The target is NADH-quinone oxidoreductase subunit C from a Clostridia bacterium.

Target sequence: MDKYLAVEEVIAKLTAKYPEQVEAVAESLQPAVRVKPEALLPVMRDLKNEYKLDFLADLTAVDAGEEGFKGVYHVMSWQPYGMLRVEVPVPRNNPRLPSLADIWPAANVQEREAYDMFGIIYDGHPKLTRILLSDNFEGHPLRKDYQVASRRRAAGPEEV

Starting binder sequence: MTDREEDAEILREIIEEMLAPIEENGDNSPRAREVRRIAARQIRRLARLLGLEELAERAERFL

The two are predicted to dock like this:
Amino acid sequence: MDKYLAVEEVIAKLTAKYPEQVEAVAESLQPAVRVKPEALLPVMRDLKNEYKLDFLADLTAVDAGEEGFKGVYHVMSWQPYGMLRVEVPVPRNNPRLPSLADIWPAANVQEREAYDMFGIIYDGHPKLTRILLSDNFEGHPLRKDYQVASRRRAAGPEEV
Amino acid sequence: MTDREEDAEILREIIEEMLAPIEENGDNSPRAREVRRIAARQIRRLARLLGLEELAERAERFL
Repeated sequence: MDKYLAVEEVIAKLTAKYPEQVEAVAESLQPAVRVKPEALLPVMRDLKNEYKLDFLADLTAVDAGEEGFKGVYHVMSWQPYGMLRVEVPVPRNNPRLPSLADIWPAANVQEREAYDMFGIIYDGHPKLTRILLSDNFEGHPLRKDYQVASRRRAAGPEEV
Repeated sequence: MTDREEDAEILREIIEEMLAPIEENGDNSPRAREVRRIAARQIRRLARLLGLEELAERAERFL
């Protein structure tokens, strides 16, 4: 019989330890917490080091429209099996998150992609620059202060 | 070495580090396979965006 990580107990411990920064996501079909950006680093270190959720399976961002952006992370344990979704709301007009690259090397490249796609700044990232090696993807199109040429325009003017 | 060449080396190394846990984990339970698949899909996508087709093919083996 496979053993399962008691992820609901992990959620309860996190909300007790960070009562003003962490809350359970009530209507999620999978276990999930919502975490304020200022608590992201200590929460993720706890998940990795104290609660066996030491595998970062993915790191993405979501454009939630007028509600801003949302960092989305899935951390997992192989044995005992467990998965926790972590969501971090980020304001549209100054989207910043702490970098997790010091916790998981896998976060490095995924944060650079989110930076490219959404313009989210990952504070503490060792090299937060454009990641795409081709001209197919550009810039920070979702940043509020991004006044930018479309992808077509950024490919360079070719006058005919 | 240029910035772009140094960056490409770093990015390749990171993708290889993302592959290592899913390639080295010996757990064949259905749930371990699910974790591996989620990670592999992300790795393949990132590797393809970076032009690292060999690494994308390595990830595809777990899909």

Every structure and every effect on binding described here is a computational prediction, not a measurement.

What does L11→H + L49→N, one substitution in each binder helix, do to the starting design? Predicted binding is reduced. H11 still lies against the target's V109 and I131, while N49 keeps the contact with target L132 and adds a hydrogen bond to E113. Polar side chains probably suit these greasy neighbors less well than leucine does.

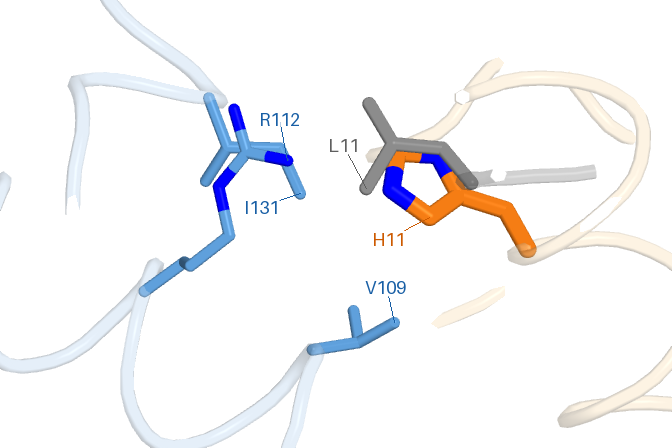
L11→H beside target V109, R112 and I131, with the old side chain gray, the new one orange and target residues blue. Dashes in these pictures mark polar contacts in a single prediction; the text counts only contacts that most of the models share.

How does S29→E + A32→S, in the binder's loop and second helix, compare? Predicted binding is essentially unchanged. S29 has no steady partner, whereas E29 hydrogen-bonds to target Y4. Position 32 only grazes the target, at W78 before and at W78 and Y81 after. These positions seem peripheral, and the starting sequence remains the working design.

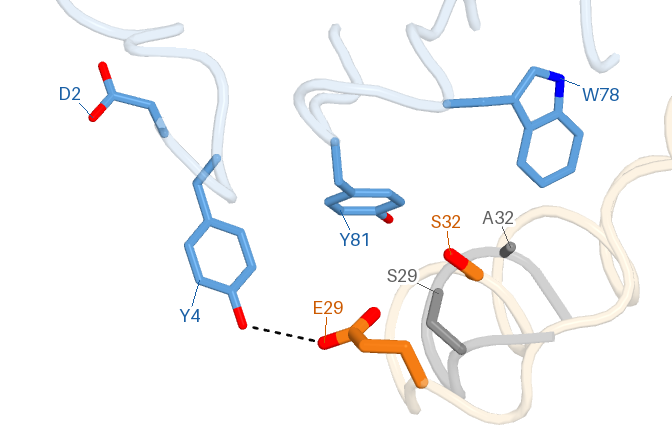
S29→E + A32→S with target Y4, W78 and Y81.

What follows from E34→L + I38→Q in the second helix? This variant has reduced predicted binding. L34 loses the faint contact E34 makes with target Y81, and Q38 only brushes M76, which I38 packs against. Losing that nonpolar fit is the likelier cause, though the substitutions are not tested separately.

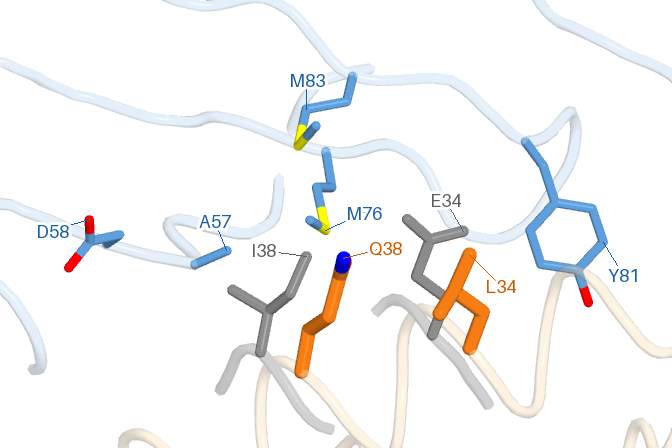
E34→L + I38→Q near target M76, Y81 and M83.

What is the effect of M18→F + L50→I? Predicted binding is reduced. M18 touches target A106, and the larger F18 also reaches F55, A57 and Q110. I50 meets target I131 just as leucine does. The contacts do not explain the decline, but they show that touching more residues need not mean fitting better.

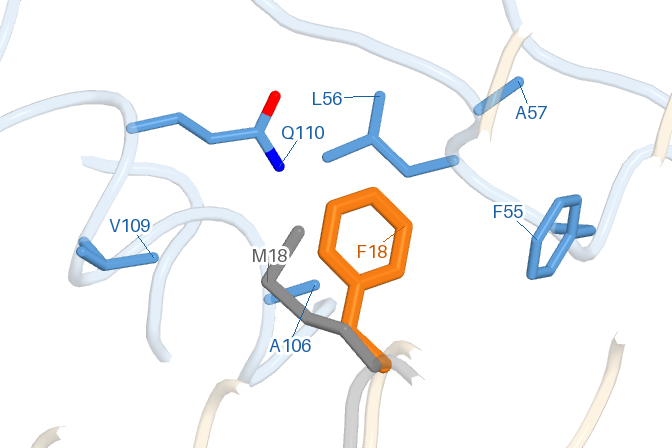
M18→F among target F55, A57, A106 and Q110.

How does the binder fare with N25→L in the loop + L46→N in the second helix? Its predicted binding is reduced. L25 keeps the contact with target W78. L46 rests against target Q110, but N46 only skims V109, Q110 and E113, and binder L11 loses I131. A polar side chain at 46 probably loosens the packing in this region.

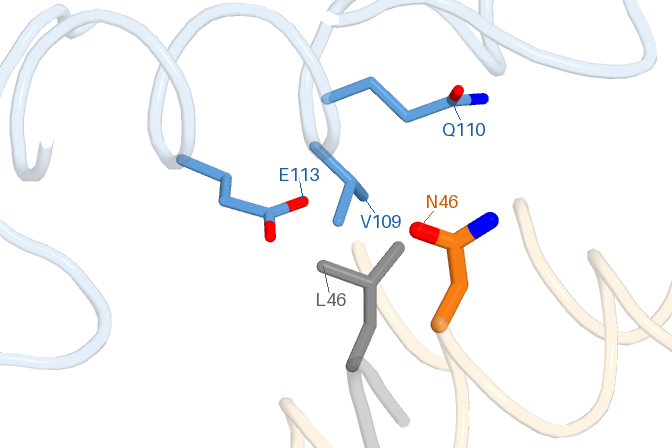
L46→N facing target V109, Q110 and E113.

What happens with R4→E + L49→M? Predicted binding is greatly improved, and this variant becomes the working design. Position 4 has no steady target contact either way, while position 49 shifts from target L132 to E113. Binder D7 also gains contact with K127, A39 packs against W78, and Q42 hydrogen-bonds to D58. Flexible methionine may let the helix settle better, but the charge reversal at 4 could also contribute.

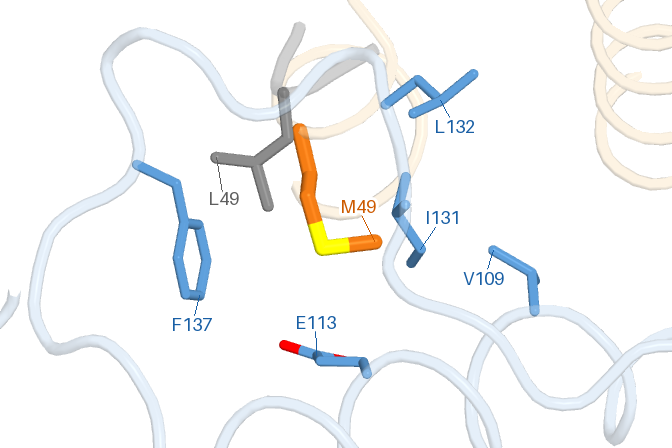
L49→M with target E113, I131 and L132.

With E4 and M49 in place, what does N25→E + L46→I do? It sharply reduces predicted binding. E25 loses the light touch of N25 on target W78, while I46 keeps Q110 and adds V109. These small shifts hardly explain so large a drop. Isoleucine branches close to the backbone and may fit this helical position poorly.

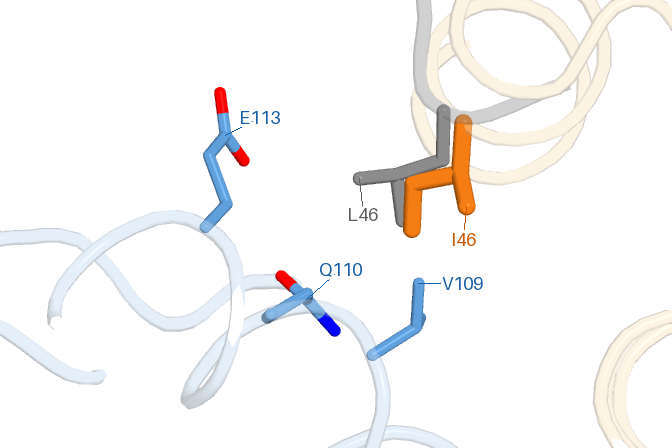
L46→I beside target V109, Q110 and E113.

Where does L46→Y + L50→F leave the design? Predicted binding is reduced. Y46 extends beyond target Q110 to V109 and E113, hydrogen-bonding to the latter, and F50 keeps leucine's partners, V109 and I131. However, binder D7 loses its salt bridge to R112, L11 loses V109, and A39 loses W78. The bulky rings plausibly push the binder out of position.

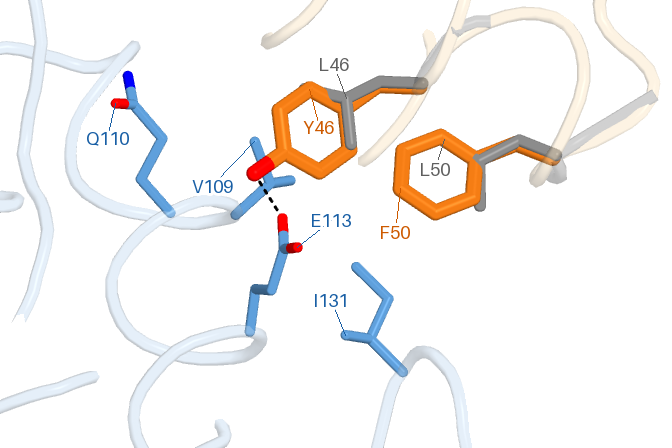
L46→Y + L50→F with target V109, Q110, E113 and I131, the old binder laid onto the new pose.

What comes of Q42→A + M49→R, both in the second helix? The result is a large reduction in predicted binding. A42 touches target D58 but cannot make glutamine's hydrogen bond to it. R49 keeps the E113 contact, adds a salt bridge there and reaches M117, while binder A39 loses W78 and L50 loses V109. The new charge pair apparently cannot offset the lost hydrogen bond and packing.

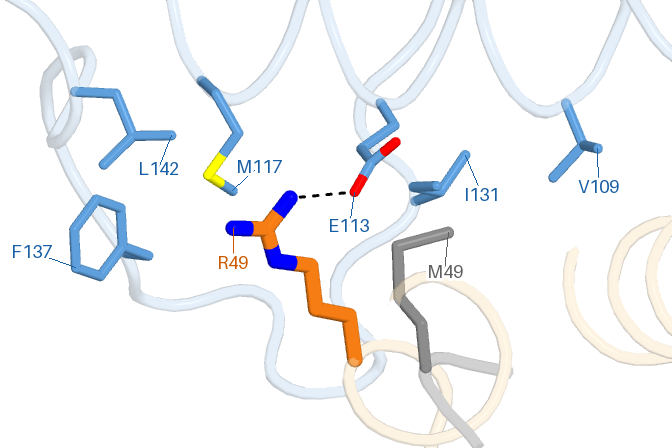
M49→R near target E113 and M117.

How does V35→L + R36→K, at adjacent positions in the second helix, turn out? Predicted binding is improved, so both substitutions join E4 and M49 in the working design. The partners stay the same: target M76, W78 and Y81 for position 35, and W78 for 36. Leucine may fill this hydrophobic patch more fully, and it favors a helix more than valine does, though lysine may share the credit.

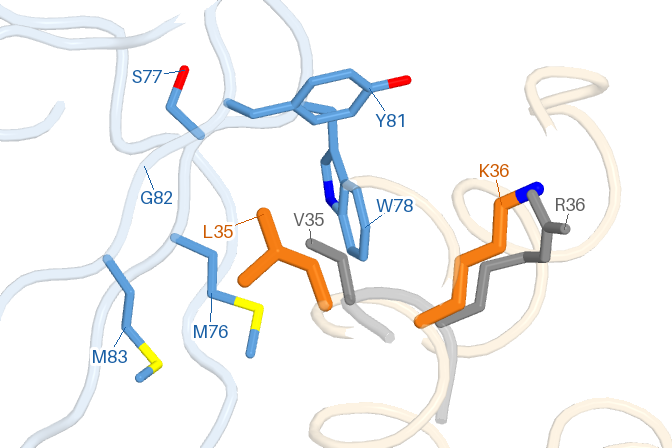
V35→L + R36→K against target M76, W78 and Y81.

What about L35→V + I38→L? Predicted binding is strongly reduced. V35 keeps target M76 and W78 but falls short of Y81. I38 packs against M76 and M83, whereas L38 only grazes A57 and M83. Binder P21 and A39 also lose W78, and L50 loses V109. Side-chain shape seems to matter here, since the pair remains hydrophobic.

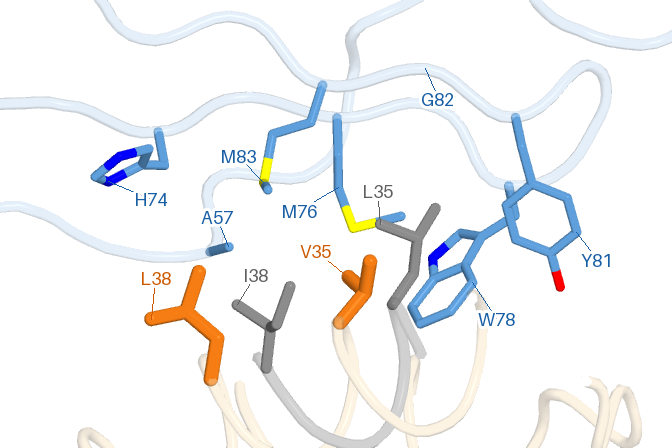
L35→V + I38→L with target A57, M76, W78, Y81 and M83.

What does L11→R + N25→Y change? It reduces predicted binding. R11 keeps target I131, loses V109 and puts a positive charge near R112. Y25 retains asparagine's hydrogen bond to target Y81, adds one to the W78 backbone and packs against both rings. Repulsion and poorer packing at 11 probably outweigh these additions.

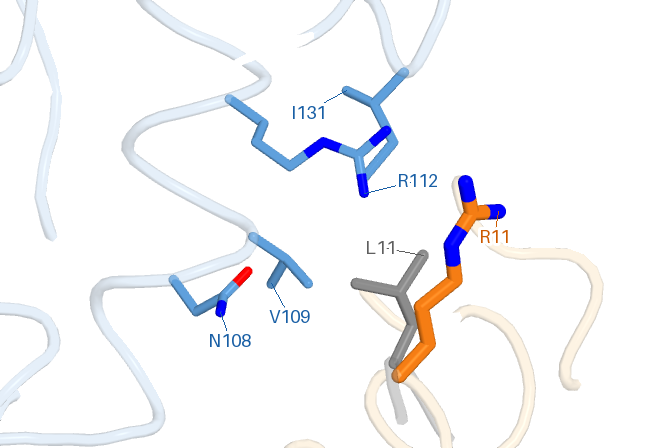
L11→R near target V109, R112 and I131.

How is the design affected by S29→G in the loop + A39→L in the second helix? Predicted binding is much reduced. G29 gives up faint contacts with target K3 and Y81. A39 nestles against target F55, M76 and W78, while L39 trades F55 for A57, and binder P21 loses W78 and I38 loses M76. Leucine is probably too large for this spot, though glycine may also loosen the loop.

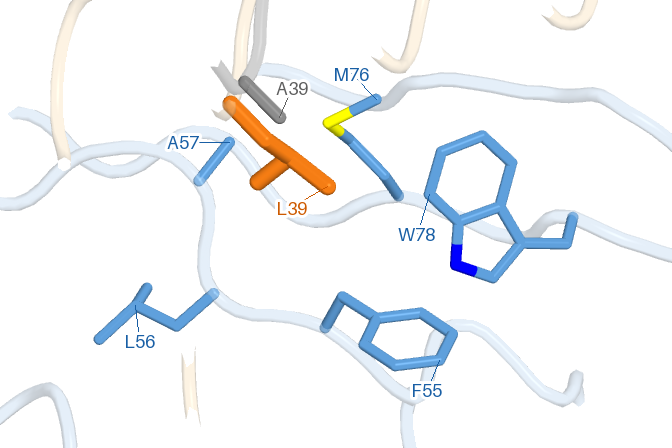
A39→L among target F55, A57, M76 and W78.

What is the outcome of P21→E + L35→K? Predicted binding is severely reduced, and the variant has no reliably placed complex from which to read contacts. In the working design, P21 lies against target F55 and W78, and L35 against M76, W78 and Y81. Charges would likely be costly to bury on this largely aromatic surface.

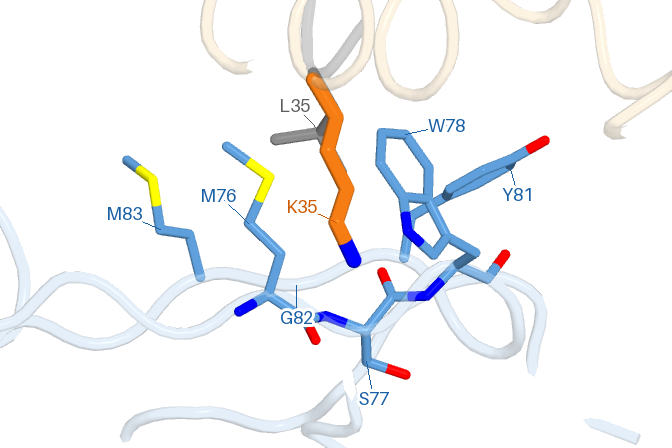
L35→K with target M76, W78 and Y81, the variant laid onto the earlier design's pose.

How does L11→R + A39→D perform? Here predicted binding is greatly reduced, and the binder's position is too uncertain to assign contacts. The substitutions put charges where L11 meets target V109 and I131 and where A39 meets F55, M76 and W78. The earlier R11 variant suffered less, which suggests that aspartate in the tight nonpolar site adds to the harm.

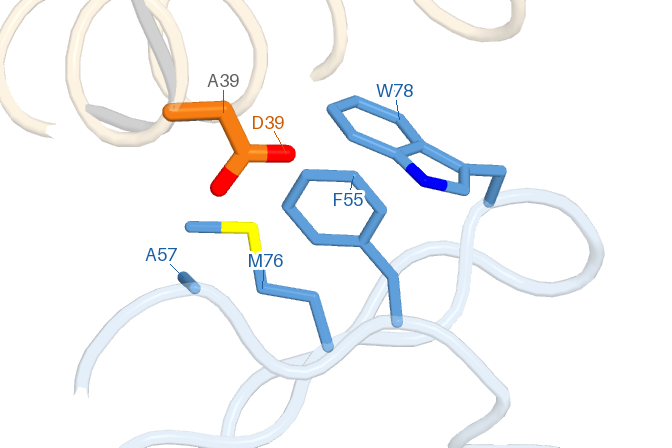
A39→D with target F55, M76 and W78, the variant laid onto the earlier design's pose.

What results from D7→E + L50→F? Predicted binding is reduced. D7 forms salt bridges with target R112 and K127, but the longer E7 keeps only R112. F50 retains V109 and I131, while binder Q42 loses its hydrogen bond to D58. Aspartate's reach may suit the basic pair better, although F50 also appeared in an earlier variant with reduced predicted binding.

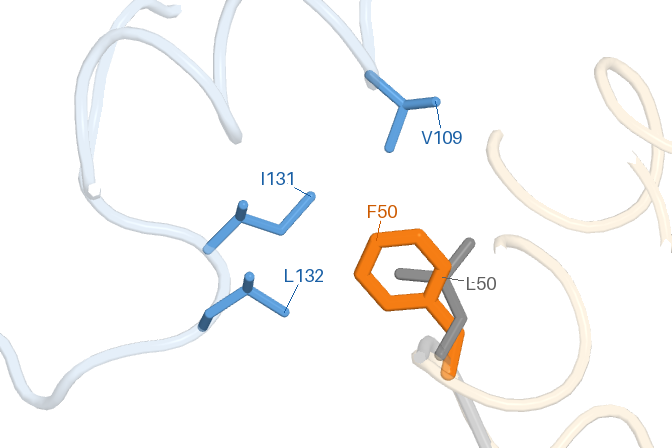
L50→F beside target V109, I131 and L132.

What does M18→L + R45→N do? This pair reduces predicted binding by a wide margin. L18 keeps methionine's partners, target F55 and A106, but the short, neutral N45 loses arginine's salt bridge to E113 and finds no steady replacement. Binder Q42 also loses its hydrogen bond to Q110, and I14 swaps N108 for A106. The missing salt bridge is the most evident explanation, though L18 may contribute.

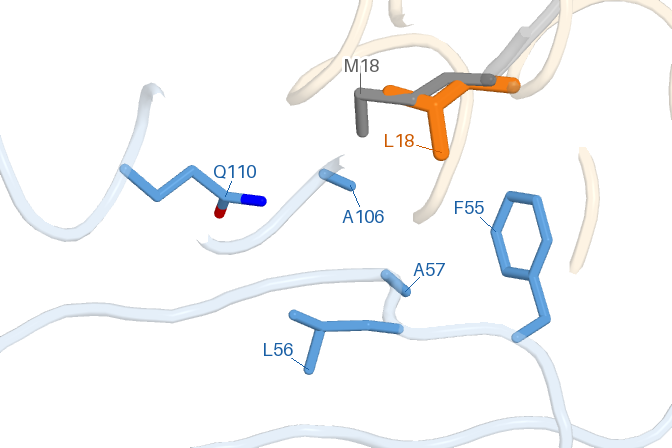
M18→L with target F55, A106 and Q110.

The best design overall carries R4→E + V35→L + R36→K + L49→M. Its predicted binding is greatly improved over the start, and its interface is modelled with confidence.

Final binder sequence: MTDEEEDAEILREIIEEMLAPIEENGDNSPRARELKRIAARQIRRLARMLGLEELAERAERFL

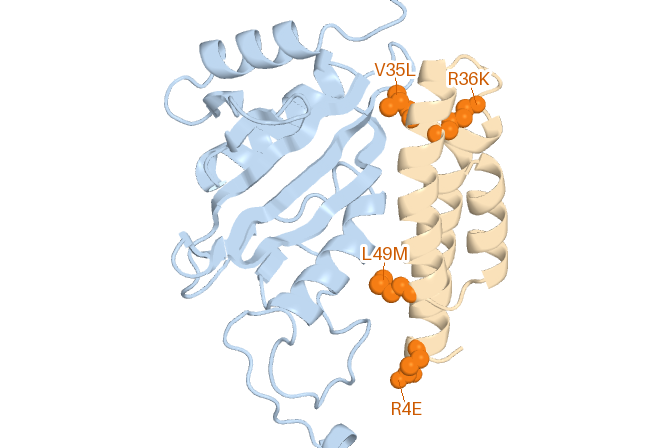
The final complex, with the target pale blue, the binder pale orange and the side chains that differ from the start as orange spheres.

The predictions favor a binder that covers two hydrophobic patches with closely fitted side chains, though paired substitutions leave each position's share uncertain. At target F55, M76, W78 and Y81, they favor proline at binder position 21, leucine at 35, isoleucine at 38 and a small alanine at 39, with M18 bridging F55 and A106. Around target V109, Q110, I131 and L132, they favor leucines at binder positions 11, 46 and 50 and a flexible methionine at 49. The favored polar anchors are binder D7 for target R112 and K127, Q42 for D58 and Q110, and R45 for E113.

The predictions argue against polar or charged side chains in either patch, a positive charge beside target R112, aromatic rings at binder positions 18, 46 and 50, and extra bulk at 39. Even swaps between leucine and isoleucine call for caution, and an added contact or hydrogen bond appears to be worth little if it disturbs the existing fit.